# Lecture Notes: A Three-Helix Minibinder Against an Rrf2 Family Regulator

The target is an Rrf2 family transcriptional regulator from a Planctomycetaceae bacterium.

Target sequence: MISQTTEYALRAVVFLANRPDESCTTVVIAEGTQVPTGYLAKVMHSLARAGIVHSQRGPHGGFHLQADPKDLTALDVTEVMEPVQRFGKCPLGIEHHTPGLCPLHRVLDDIGAIMEETLGKTTIADLLKGDGGRIPLCKVAADNDIHQITD

Starting binder sequence: GREELRRYIRRFRRLARELERRGRHEDAEGSRIAAELAQEMLDEGDWDDFTLEMLREVFEAYAQ

Computed backbone of the complex, before any changes:
């Protein structure tokens, strides 16, 4: 399943993707995403370390999305926070299980594969598109936010 | 510097206890997570003026 940390990271990335011309502080992002501020600081630090966001120094500094939303997938963000669990070999270190997997780890690996496929085919740009007027992280169906659907 | 980061670790931990006493349980957890982040920065040597300023902003937000 998707962790709380990963879900928070996806909120933050979508928030920044809606504001391509802004540098947003941790507090501003936390308020806009309804993520606890300390938790968001940890998320943003990880995203910056991975190069998904850029941290700008100085008194007017903050974060902005470095990756193009059309080229950034939900999987890219997920892999930074908590990589999808896959079982390429026996996790118990039992040599005679290699290269195969027992039924337990096979089922768990199949779940991981589905998660990777679904997240990997979803770009951040896809998430900016509304569904029946429901625009992510928007409390009001605002005309200004509609612009990002056409991008 | 490094000593300022150590001060933030202590300050966030202290703030978390104060927030718990006030019944602000979610904010207390946020403050504990900020302390963990500061500790990670210290351990890895991965901090600069921006990350210190970010910690200050987070601290002030919870201290209100």
């Amino acid at each position: 399943m998707i962790s709380q940390t990963t879900e928070y990271a996806l909120r933050a990335v979508v928030f920044l993707a809606n504001r391509p011309d802004e540098s947003c502080t941790t507090v501003v992002i936390a308020e806009g995403t309804q993520v606890p501020t300390g938790y968001l600081a940890k998320v943003m630090h990880s995203l910056a370390r991975a190069g998904i966001v850029h941290s700008q120094r100085g008194p007017h500094g903050g974060f902005h999305l470095q990756a193009d939303p059309k080229d950034l997938t939900a999987l890219d963000v997920t892999e930074v926070m908590e990589p999808v669990q896959r079982f390429g070999k026996c996790p118990l270190g039992i040599e005679h299980h290699t290269p195969g997997l027992c039924p337990l780890h096979r089922v768990l690996d199949d779940i991981g594969a589905i998660m990777e496929e679904t997240l990997g085919k979803t770009t951040i740009a896809d998430l900016l598109k509304g569904d029946g007027g429901r625009i992510p992280l928007c409390k009001v169906a605002a005309d200004n936010d509609i612009h990002q659907i056409t991008d | 510097g490094r000593e300022e980061l150590r001060r933030y670790i202590r300050r966030f931990r202290r703030l978390a206890r104060e927030l718990e006493r006030r019944g602000r349980h979610e904010d207390a957890e946020g403050s504990r997570i900020a302390a963990e982040l500061a500790q990670e920065m210290l351990d890895e040597g991965d901090w600069d003026d921006f990350t210190l300023e970010m910690l200050r902003e987070v601290f002030e937000a919870y201290a209100q």

Every structure, gain, loss and tie described below is a computational estimate, not a measurement.

## Helix 2 and the Phe50 site

The first variant changes Glu29 to Met in helix 2 of the binder. In the starting design, which serves as the working design here, Glu29 makes no steady contact with the target. The Glu29 to Met variant is predicted to bind the target less avidly than the working design, which stays as it was. Met29 finds no steady partner either, so the contacts do not explain the drop.

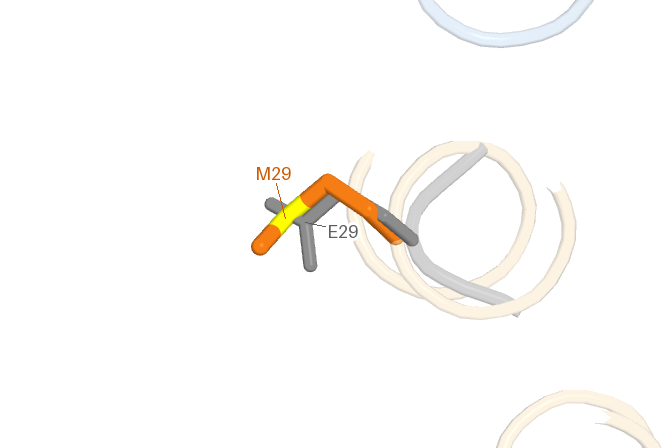
Close-up of Glu29 to Met, with the old side chain in gray and the new one in orange; target residues would be blue, but none is close enough to be drawn. In every panel, a dashed line is a polar contact in that particular model; only those that persist from model to model count as bonds in the text.

Next comes Phe50 to Trp, in helix 3 of the binder. Phe50 lies against target residues Ser55, Gln56, Arg57, Gly62 and Phe63, a surface built mostly from strands. The predicted interface of this variant is likely worse than that of the working design, so Phe50 stays. Trp50 gains Gly61 but gives up Gln56, while binder Asp48 now also rests against target Arg57. Trp is larger than Phe, and the extra bulk may simply fit this site less well.

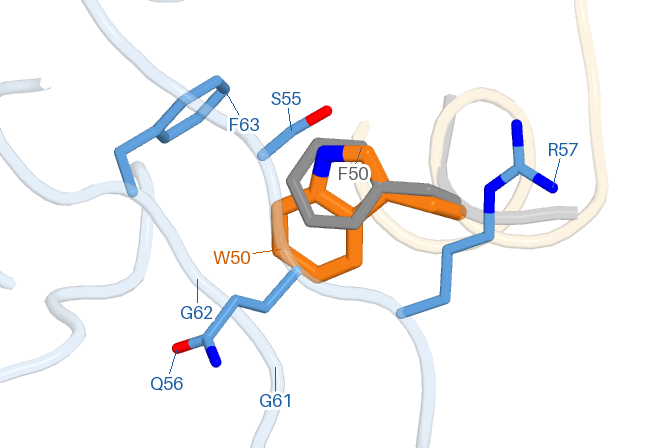
Close-up of Phe50 to Trp with target residues Ser55, Gln56, Arg57, Gly61, Gly62 and Phe63.

## The acidic stretch facing His45 and Arg49

Three replacements now arrive together: Glu40 to Lys, Glu44 to Asp and Asp46 to Asn. Glu40 and Glu44 sit in helix 2, Asp46 in the loop after it. Glu40 only grazes target Lys42, Glu44 forms a salt bridge with target Arg49, and Asp46 hydrogen-bonds to target His45 and forms a salt bridge with Arg49. The variant is classed as affinity-reducing by prediction, and strongly so; none of the three is kept. The model no longer settles on a trustworthy placement, so new contacts cannot be read. Two of the changes make the binder less negative opposite a basic patch, which may contribute, but the trio cannot be divided from this result.

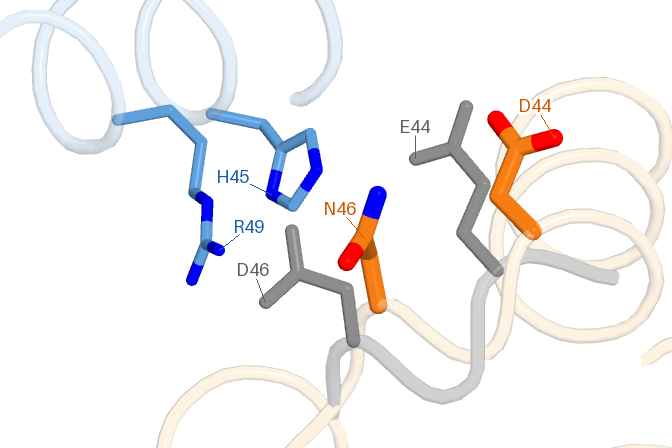
Close-up of Asp46 to Asn and Glu44 to Asp with target residues His45 and Arg49.

Asp46 to Asn is then made alone, in the same working design, where Asp46 still has its hydrogen bond to target His45 and its salt bridge with Arg49. With this replacement the binder is likely a poorer one than the working design, and Asp46 is retained. Asn46 makes only slight contact with His45 and Arg49. Asn is close to Asp in size but carries no charge, so the lost salt bridge is a reasonable suspect.

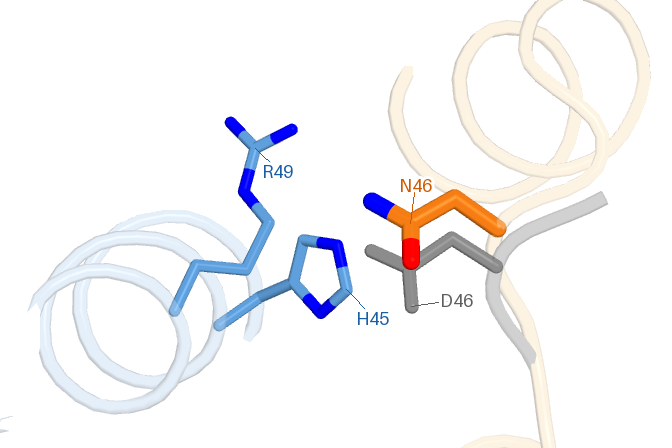
Close-up of Asp46 to Asn with target residues His45 and Arg49.

## From position 61 to position 50

The next variant combines Gly30 to Tyr in helix 2, Asp48 to Gln in the loop and Ala61 to Ile in helix 3. Gly30 lightly meets target Gly38, Asp48 forms a salt bridge with target Arg57, and Ala61 has a slight contact with target Val27. With the working design as reference, the triple variant is predicted to be worse, and all three replacements are dropped. Tyr30 reaches target Pro36 and Tyr39, and Ile61 reaches Thr37, but Gln48 only brushes target Ala48 and Arg49. Elsewhere, Met41 and Asp46 lose their contacts with His45. The uncharged Gln cannot keep the salt bridge to Arg57, one possible cost among several.

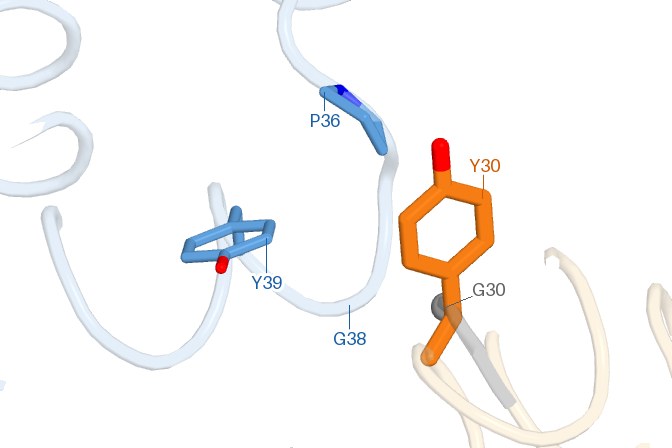
Close-up of Gly30 to Tyr with target residues Pro36, Gly38 and Tyr39.

Position 61 is now changed by itself, from Ala to Val. The old Ala61 has only that slight contact with target Val27. Here is the call for Ala61 to Val: predicted binding is up, and Val61 enters the working design. Val61 sits firmly against both Val27 and Thr37. The larger nonpolar side chain probably fills space that Ala leaves open.

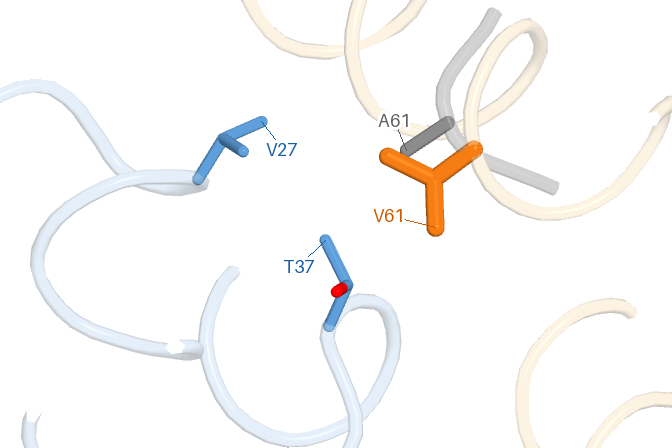
Close-up of Ala61 to Val with target residues Val27 and Thr37.

Phe50 to Trp returns, this time with Val61 present. Phe50 still covers target Ser55, Gln56, Arg57, Gly62 and Phe63. The variant is predicted to be a less avid binder than the working design, so Phe50 stays again. Trp50 once more picks up Gly61 and loses Gln56. In helix 2, the salt bridge to target Lys42 passes from Glu36 to Glu40. The size of Trp remains the simplest explanation in either background.

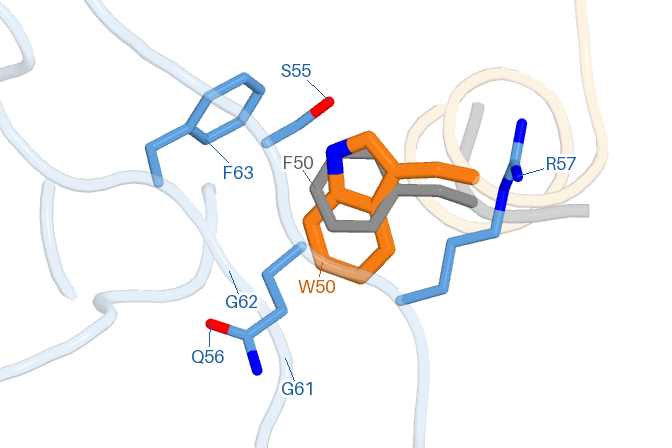
Close-up of Phe50 to Trp with target residues Ser55, Gln56, Arg57, Gly61, Gly62 and Phe63.

Another triple follows: Glu29 to Leu, Val61 to Ile and Tyr62 to Leu. Glu29 has no steady contact; Val61 rests on target Val27 and Thr37; Tyr62, near the end of helix 3, hydrogen-bonds through its side chain to the backbone of target Thr37 and Gly38 and lies against Gly38. The predicted interface is likely much worse than that of the working design, and none of the changes is carried forward. Ile61 keeps both of Val61's contacts and Leu29 grazes Tyr39, but Leu62 has no steady contact at all. Leu cannot form the side-chain hydrogen bonds that Tyr makes, which may account for part of the fall.

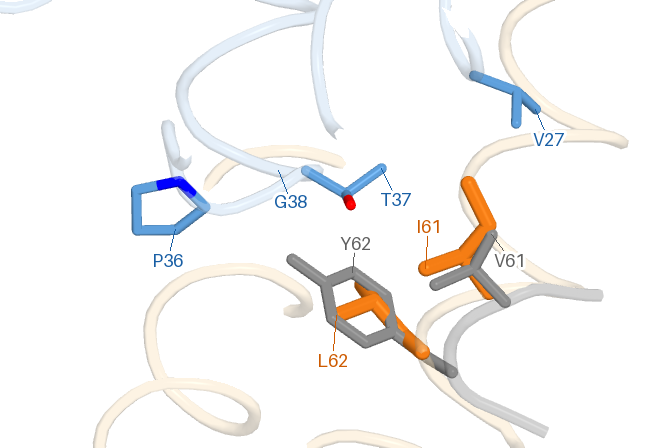
Close-up of Val61 to Ile and Tyr62 to Leu with target residues Val27, Pro36, Thr37 and Gly38.

## The Tyr39 and Lys42 side of helix 2

Ile33 to Val trims a nonpolar side chain in helix 2. In the working design, Ile33 lies against target Tyr39 and Lys42. This variant is classed as affinity-enhancing by prediction, and Val33 joins Val61 in the working design. Val33 touches Gly38 as well as Tyr39 and Lys42, and binder Glu29 gains a hydrogen bond to Tyr39. The slightly smaller side chain may let this part of the helix settle better.

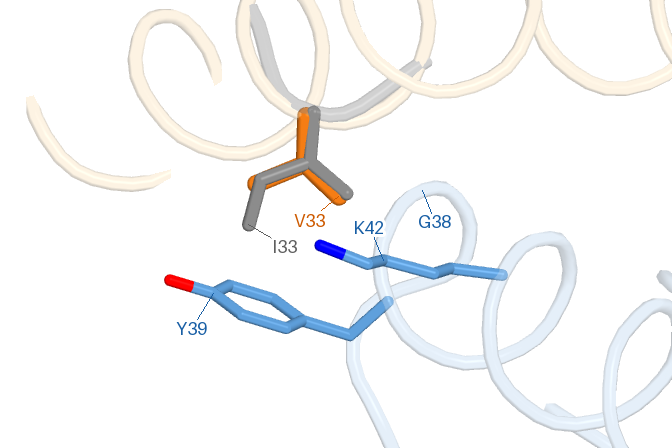
Close-up of Ile33 to Val with target residues Gly38, Tyr39 and Lys42.

Three acidic residues are replaced next: Glu36 to Arg, Glu44 to Lys and Glu57 to Ser. In helix 2, Glu36 forms a salt bridge with target Lys42 and Glu44 one with target Arg49. Glu57, in helix 3, lightly meets target Thr25, Thr26 and Val27. With all three in the binder, it is likely a far poorer binder than the working design, which is unchanged. Arg36 only skims Tyr39, Lys44 has no steady contact, and Ser57 keeps just a faint touch on Thr26. Two new positive charges near basic target residues probably repel, though the share of each replacement is unknown.

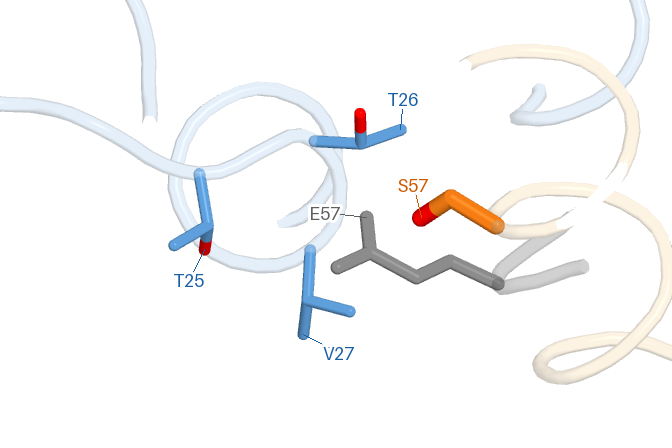
Close-up of Glu57 to Ser with target residues Thr25, Thr26 and Val27.

Met41 to Leu concerns the far end of helix 2, where Met41 lies against target His45. Against the working design as reference, the variant is predicted to be equivalent, so Met41 remains. Leu41 covers His45 too, while Phe50 loses its contact with Gln56. Both side chains are nonpolar and similar in size, which fits the tie.

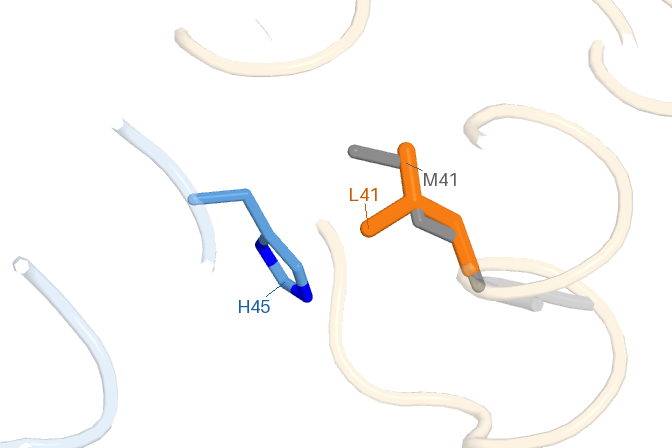
Close-up of Met41 to Leu with target residue His45.

## The loop and the start of helix 3

Asp48 to Trp puts a large aromatic in the loop, where Asp48 holds a salt bridge with target Arg57. Here is the call: predicted binding is down, and Asp48 stays. Trp48 turns up against target His45 instead, and binder Glu57 gains a hydrogen bond to target Thr26. Neither gain appears to make up for the lost charge pairing with Arg57.

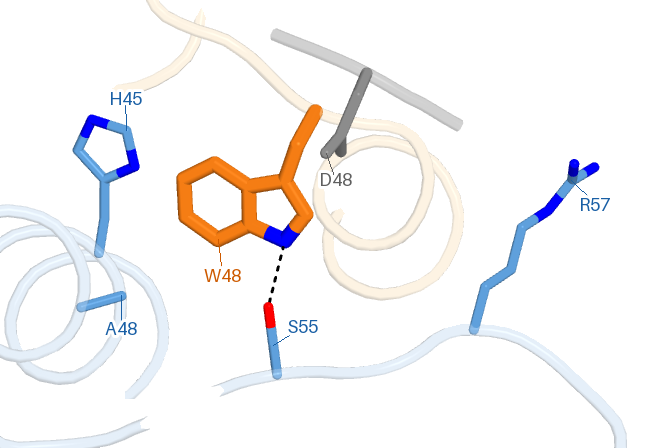
Close-up of Asp48 to Trp with target residues His45, Ala48, Ser55 and Arg57.

Asp46 to Thr revisits the loop residue that hydrogen-bonds to target His45 and pairs with Arg49. The variant is predicted to bind about as well as the working design, and Asp46 is kept. Thr46 makes only a slight contact with His45. The contacts alone would suggest a loss, so they do not explain this tie.

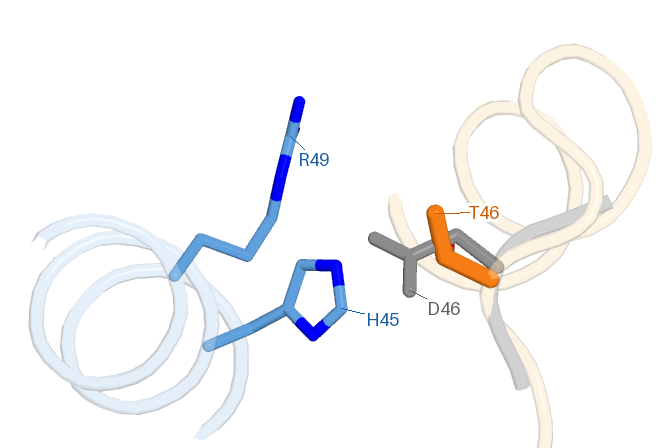
Close-up of Asp46 to Thr with target residues His45 and Arg49.

Phe50 to Tyr tests the aromatic site again. Phe50 covers target Ser55, Gln56, Arg57, Gly62 and Phe63. The predicted interface is likely equal to that of the working design, so Phe50 remains. Tyr50 holds Ser55, Gly62 and Phe63 but not Gln56 or Arg57, while binder Asp46 gains contact with Arg49. Tyr is an aromatic much closer to Phe in size than Trp is, which may be why it is tolerated.

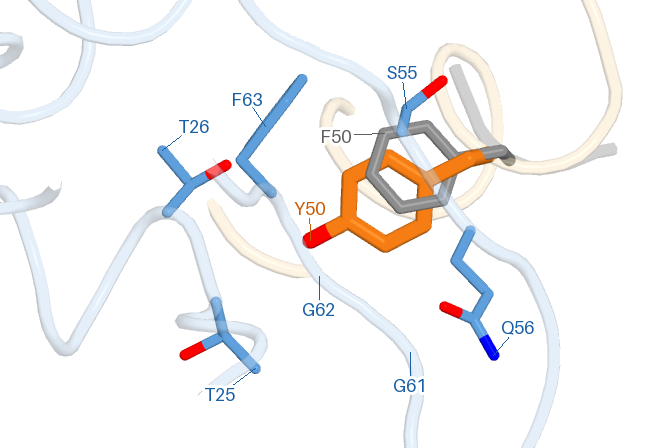
Close-up of Phe50 to Tyr with target residues Thr25, Thr26, Ser55, Gln56, Gly61, Gly62 and Phe63.

## The Thr26 side of helix 3

Met41 to Leu now comes with two helix 3 replacements, Thr51 to Asp and Met54 to Val. Met41 rests on target His45, Thr51 only grazes His45, and Met54 lies against target Thr26, Ala41 and Phe63. The variant is classed as affinity-enhancing by prediction, and all three enter the working design. Leu41 still covers His45, Asp51 still only grazes it, and Val54 keeps Thr26 and Phe63 but leaves Ala41. Binder Glu44 gains a hydrogen bond to His45 and closer contact with Arg49, while Glu36 loses its salt bridge with Lys42. An added negative charge near a basic patch may help. Since Leu41 alone was neutral, the gain more likely lies with Asp51, Val54 or the combination, but nothing separates them.

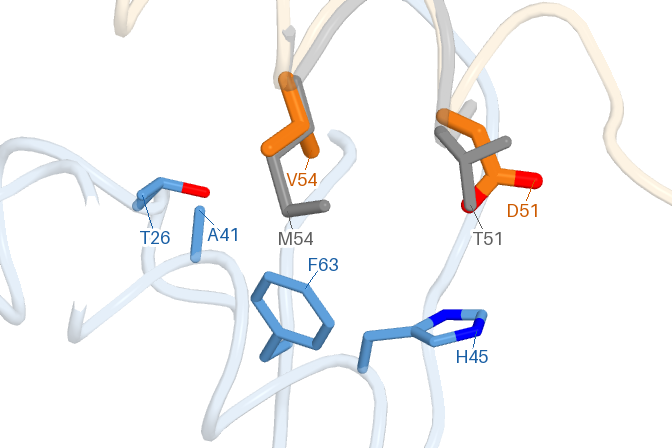
Close-up of Met54 to Val and Thr51 to Asp with target residues Thr26, Ala41, His45 and Phe63.

Glu57 to Met is made alone. Glu57 has only light contact with target Thr25, Thr26 and Val27. With Met57, the binder is likely a far poorer one than the working design, and Glu57 stays. The model offers no dependable arrangement of the complex, so there are no new contacts to interpret. Losing a charged, polar side chain beside two threonines could matter, but the slight contacts do not explain so large a fall.

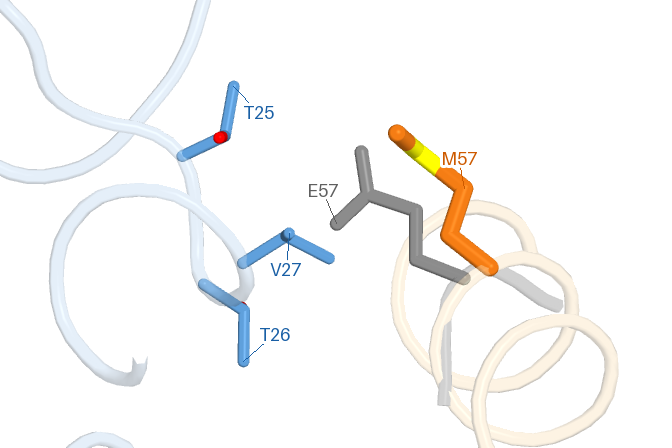
Close-up of Glu57 to Met, laid onto the earlier design's pose, with target residues Thr25, Thr26 and Val27.

Three valines change together: Val33 to Ala, Val54 to Met and Val61 to Ala. Val33 rests on target Gly38, Tyr39 and Lys42; Val54 on Thr26 and Phe63; Val61 on Thr37. Relative to the working design, the variant is predicted to be far worse, and the valines all stay. Ala33 keeps only Tyr39, and Ala61 is left with a slight touch on Val27. Met54 regains Ala41, and Glu36 recovers its salt bridge with Lys42. The two small alanines probably leave nonpolar surface uncovered, though the three effects remain mixed.

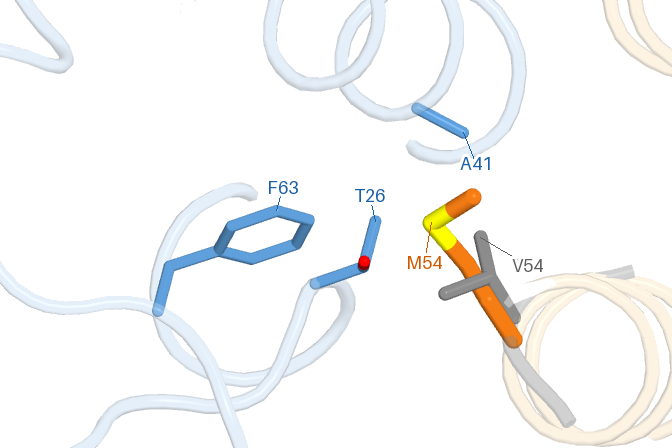
Close-up of Val54 to Met with target residues Thr26, Ala41 and Phe63.

## Position 29 beside Tyr39

Glu29 to Gln alters a residue that now hydrogen-bonds to target Tyr39 and lies against it. Here is the call: predicted binding is flat, and Glu29 stays. Gln29 still rests on Tyr39, without the hydrogen bond. It is similar in size and still polar, which may be enough here.

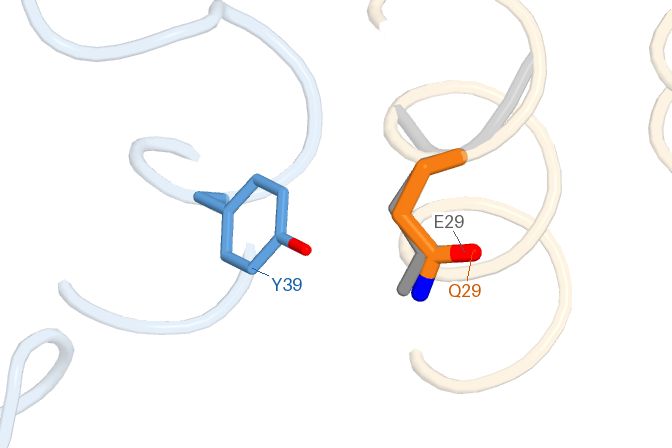
Close-up of Glu29 to Gln with target residue Tyr39.

Glu29 to Asp shortens the same side chain, starting from the same contacts with Tyr39. The variant is predicted to bind about as well as the working design, which again keeps Glu29. Asp29 only skims Tyr39, so the contact there seems to contribute little to the prediction.

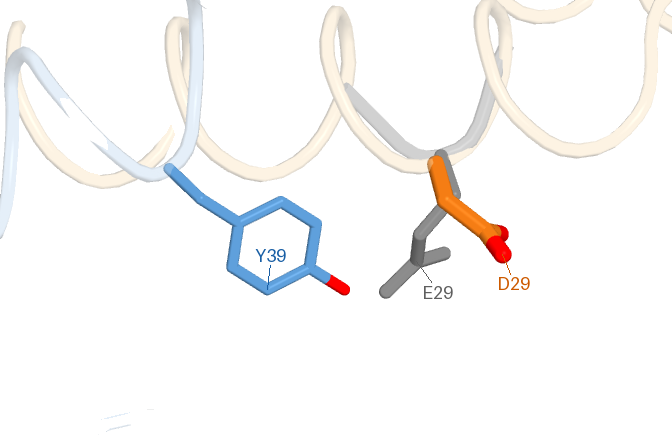
Close-up of Glu29 to Asp with target residue Tyr39.

## The complete interface

The overall best design carries Val33, Leu41, Asp51, Val54 and Val61. It is predicted to be far better than the starting design, with a confidently modelled interface.

Final binder sequence: GREELRRYIRRFRRLARELERRGRHEDAEGSRVAAELAQELLDEGDWDDFDLEVLREVFEVYAQ

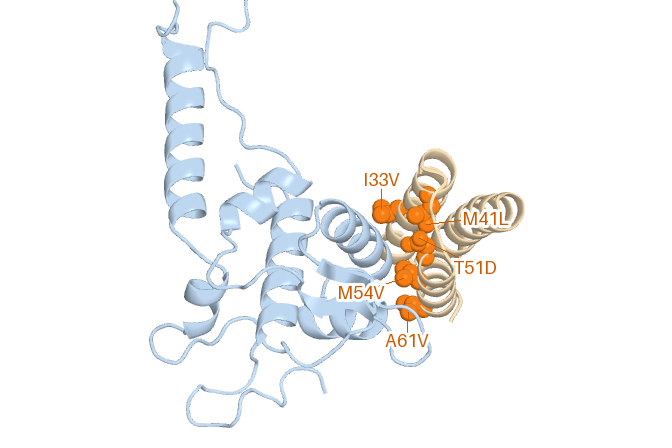
The whole final complex, with the target in pale blue, the binder in pale orange and the side chains that differ from the start as orange spheres.

## What this target wants from a binder

The predictions favor an aromatic side chain of moderate size at position 50, against the target's Ser55 to Phe63 surface. Phe and Tyr rank alike there, while Trp falls behind in both backgrounds tried.

They favor compact nonpolar side chains where the helices meet Gly38, Tyr39, Thr37 and Val27. Val improves on Ile at position 33 and on Ala at position 61. Ala at 33 and Ile at 61 appear only in losing combinations, so their own effects are open. Val54 belongs to a winning group, but its share is unproven. At position 41, Leu and Met are predicted to serve equally well against His45.

Around Lys42, His45, Arg49 and Arg57, the predictions favor acidic side chains. Asp48 is the clearest case: Trp loses there alone, and Gln loses in a group. Glu44 pairs with Arg49 and Glu40 with Lys42 in the final model, but both were changed only in groups. Position 46 is less strict, since Asn lowers the prediction in the starting design while Thr is neutral in a later one. Adding positive charge on this face is best avoided, with the caution that it was tried only in combinations.

Glu57 is worth keeping, even though its contacts are slight, because Met there is predicted to be very costly. Tyr62 is worth keeping for its hydrogen bonds to the target backbone, although Leu was tried only alongside other changes. Position 29 accepts Glu, Gln or Asp, while Met lowered the prediction in the starting design. The broad lesson the predictions favor is to match charge to the basic patch, to fill the nonpolar spots without overfilling them, and not to judge a residue by its contacts alone.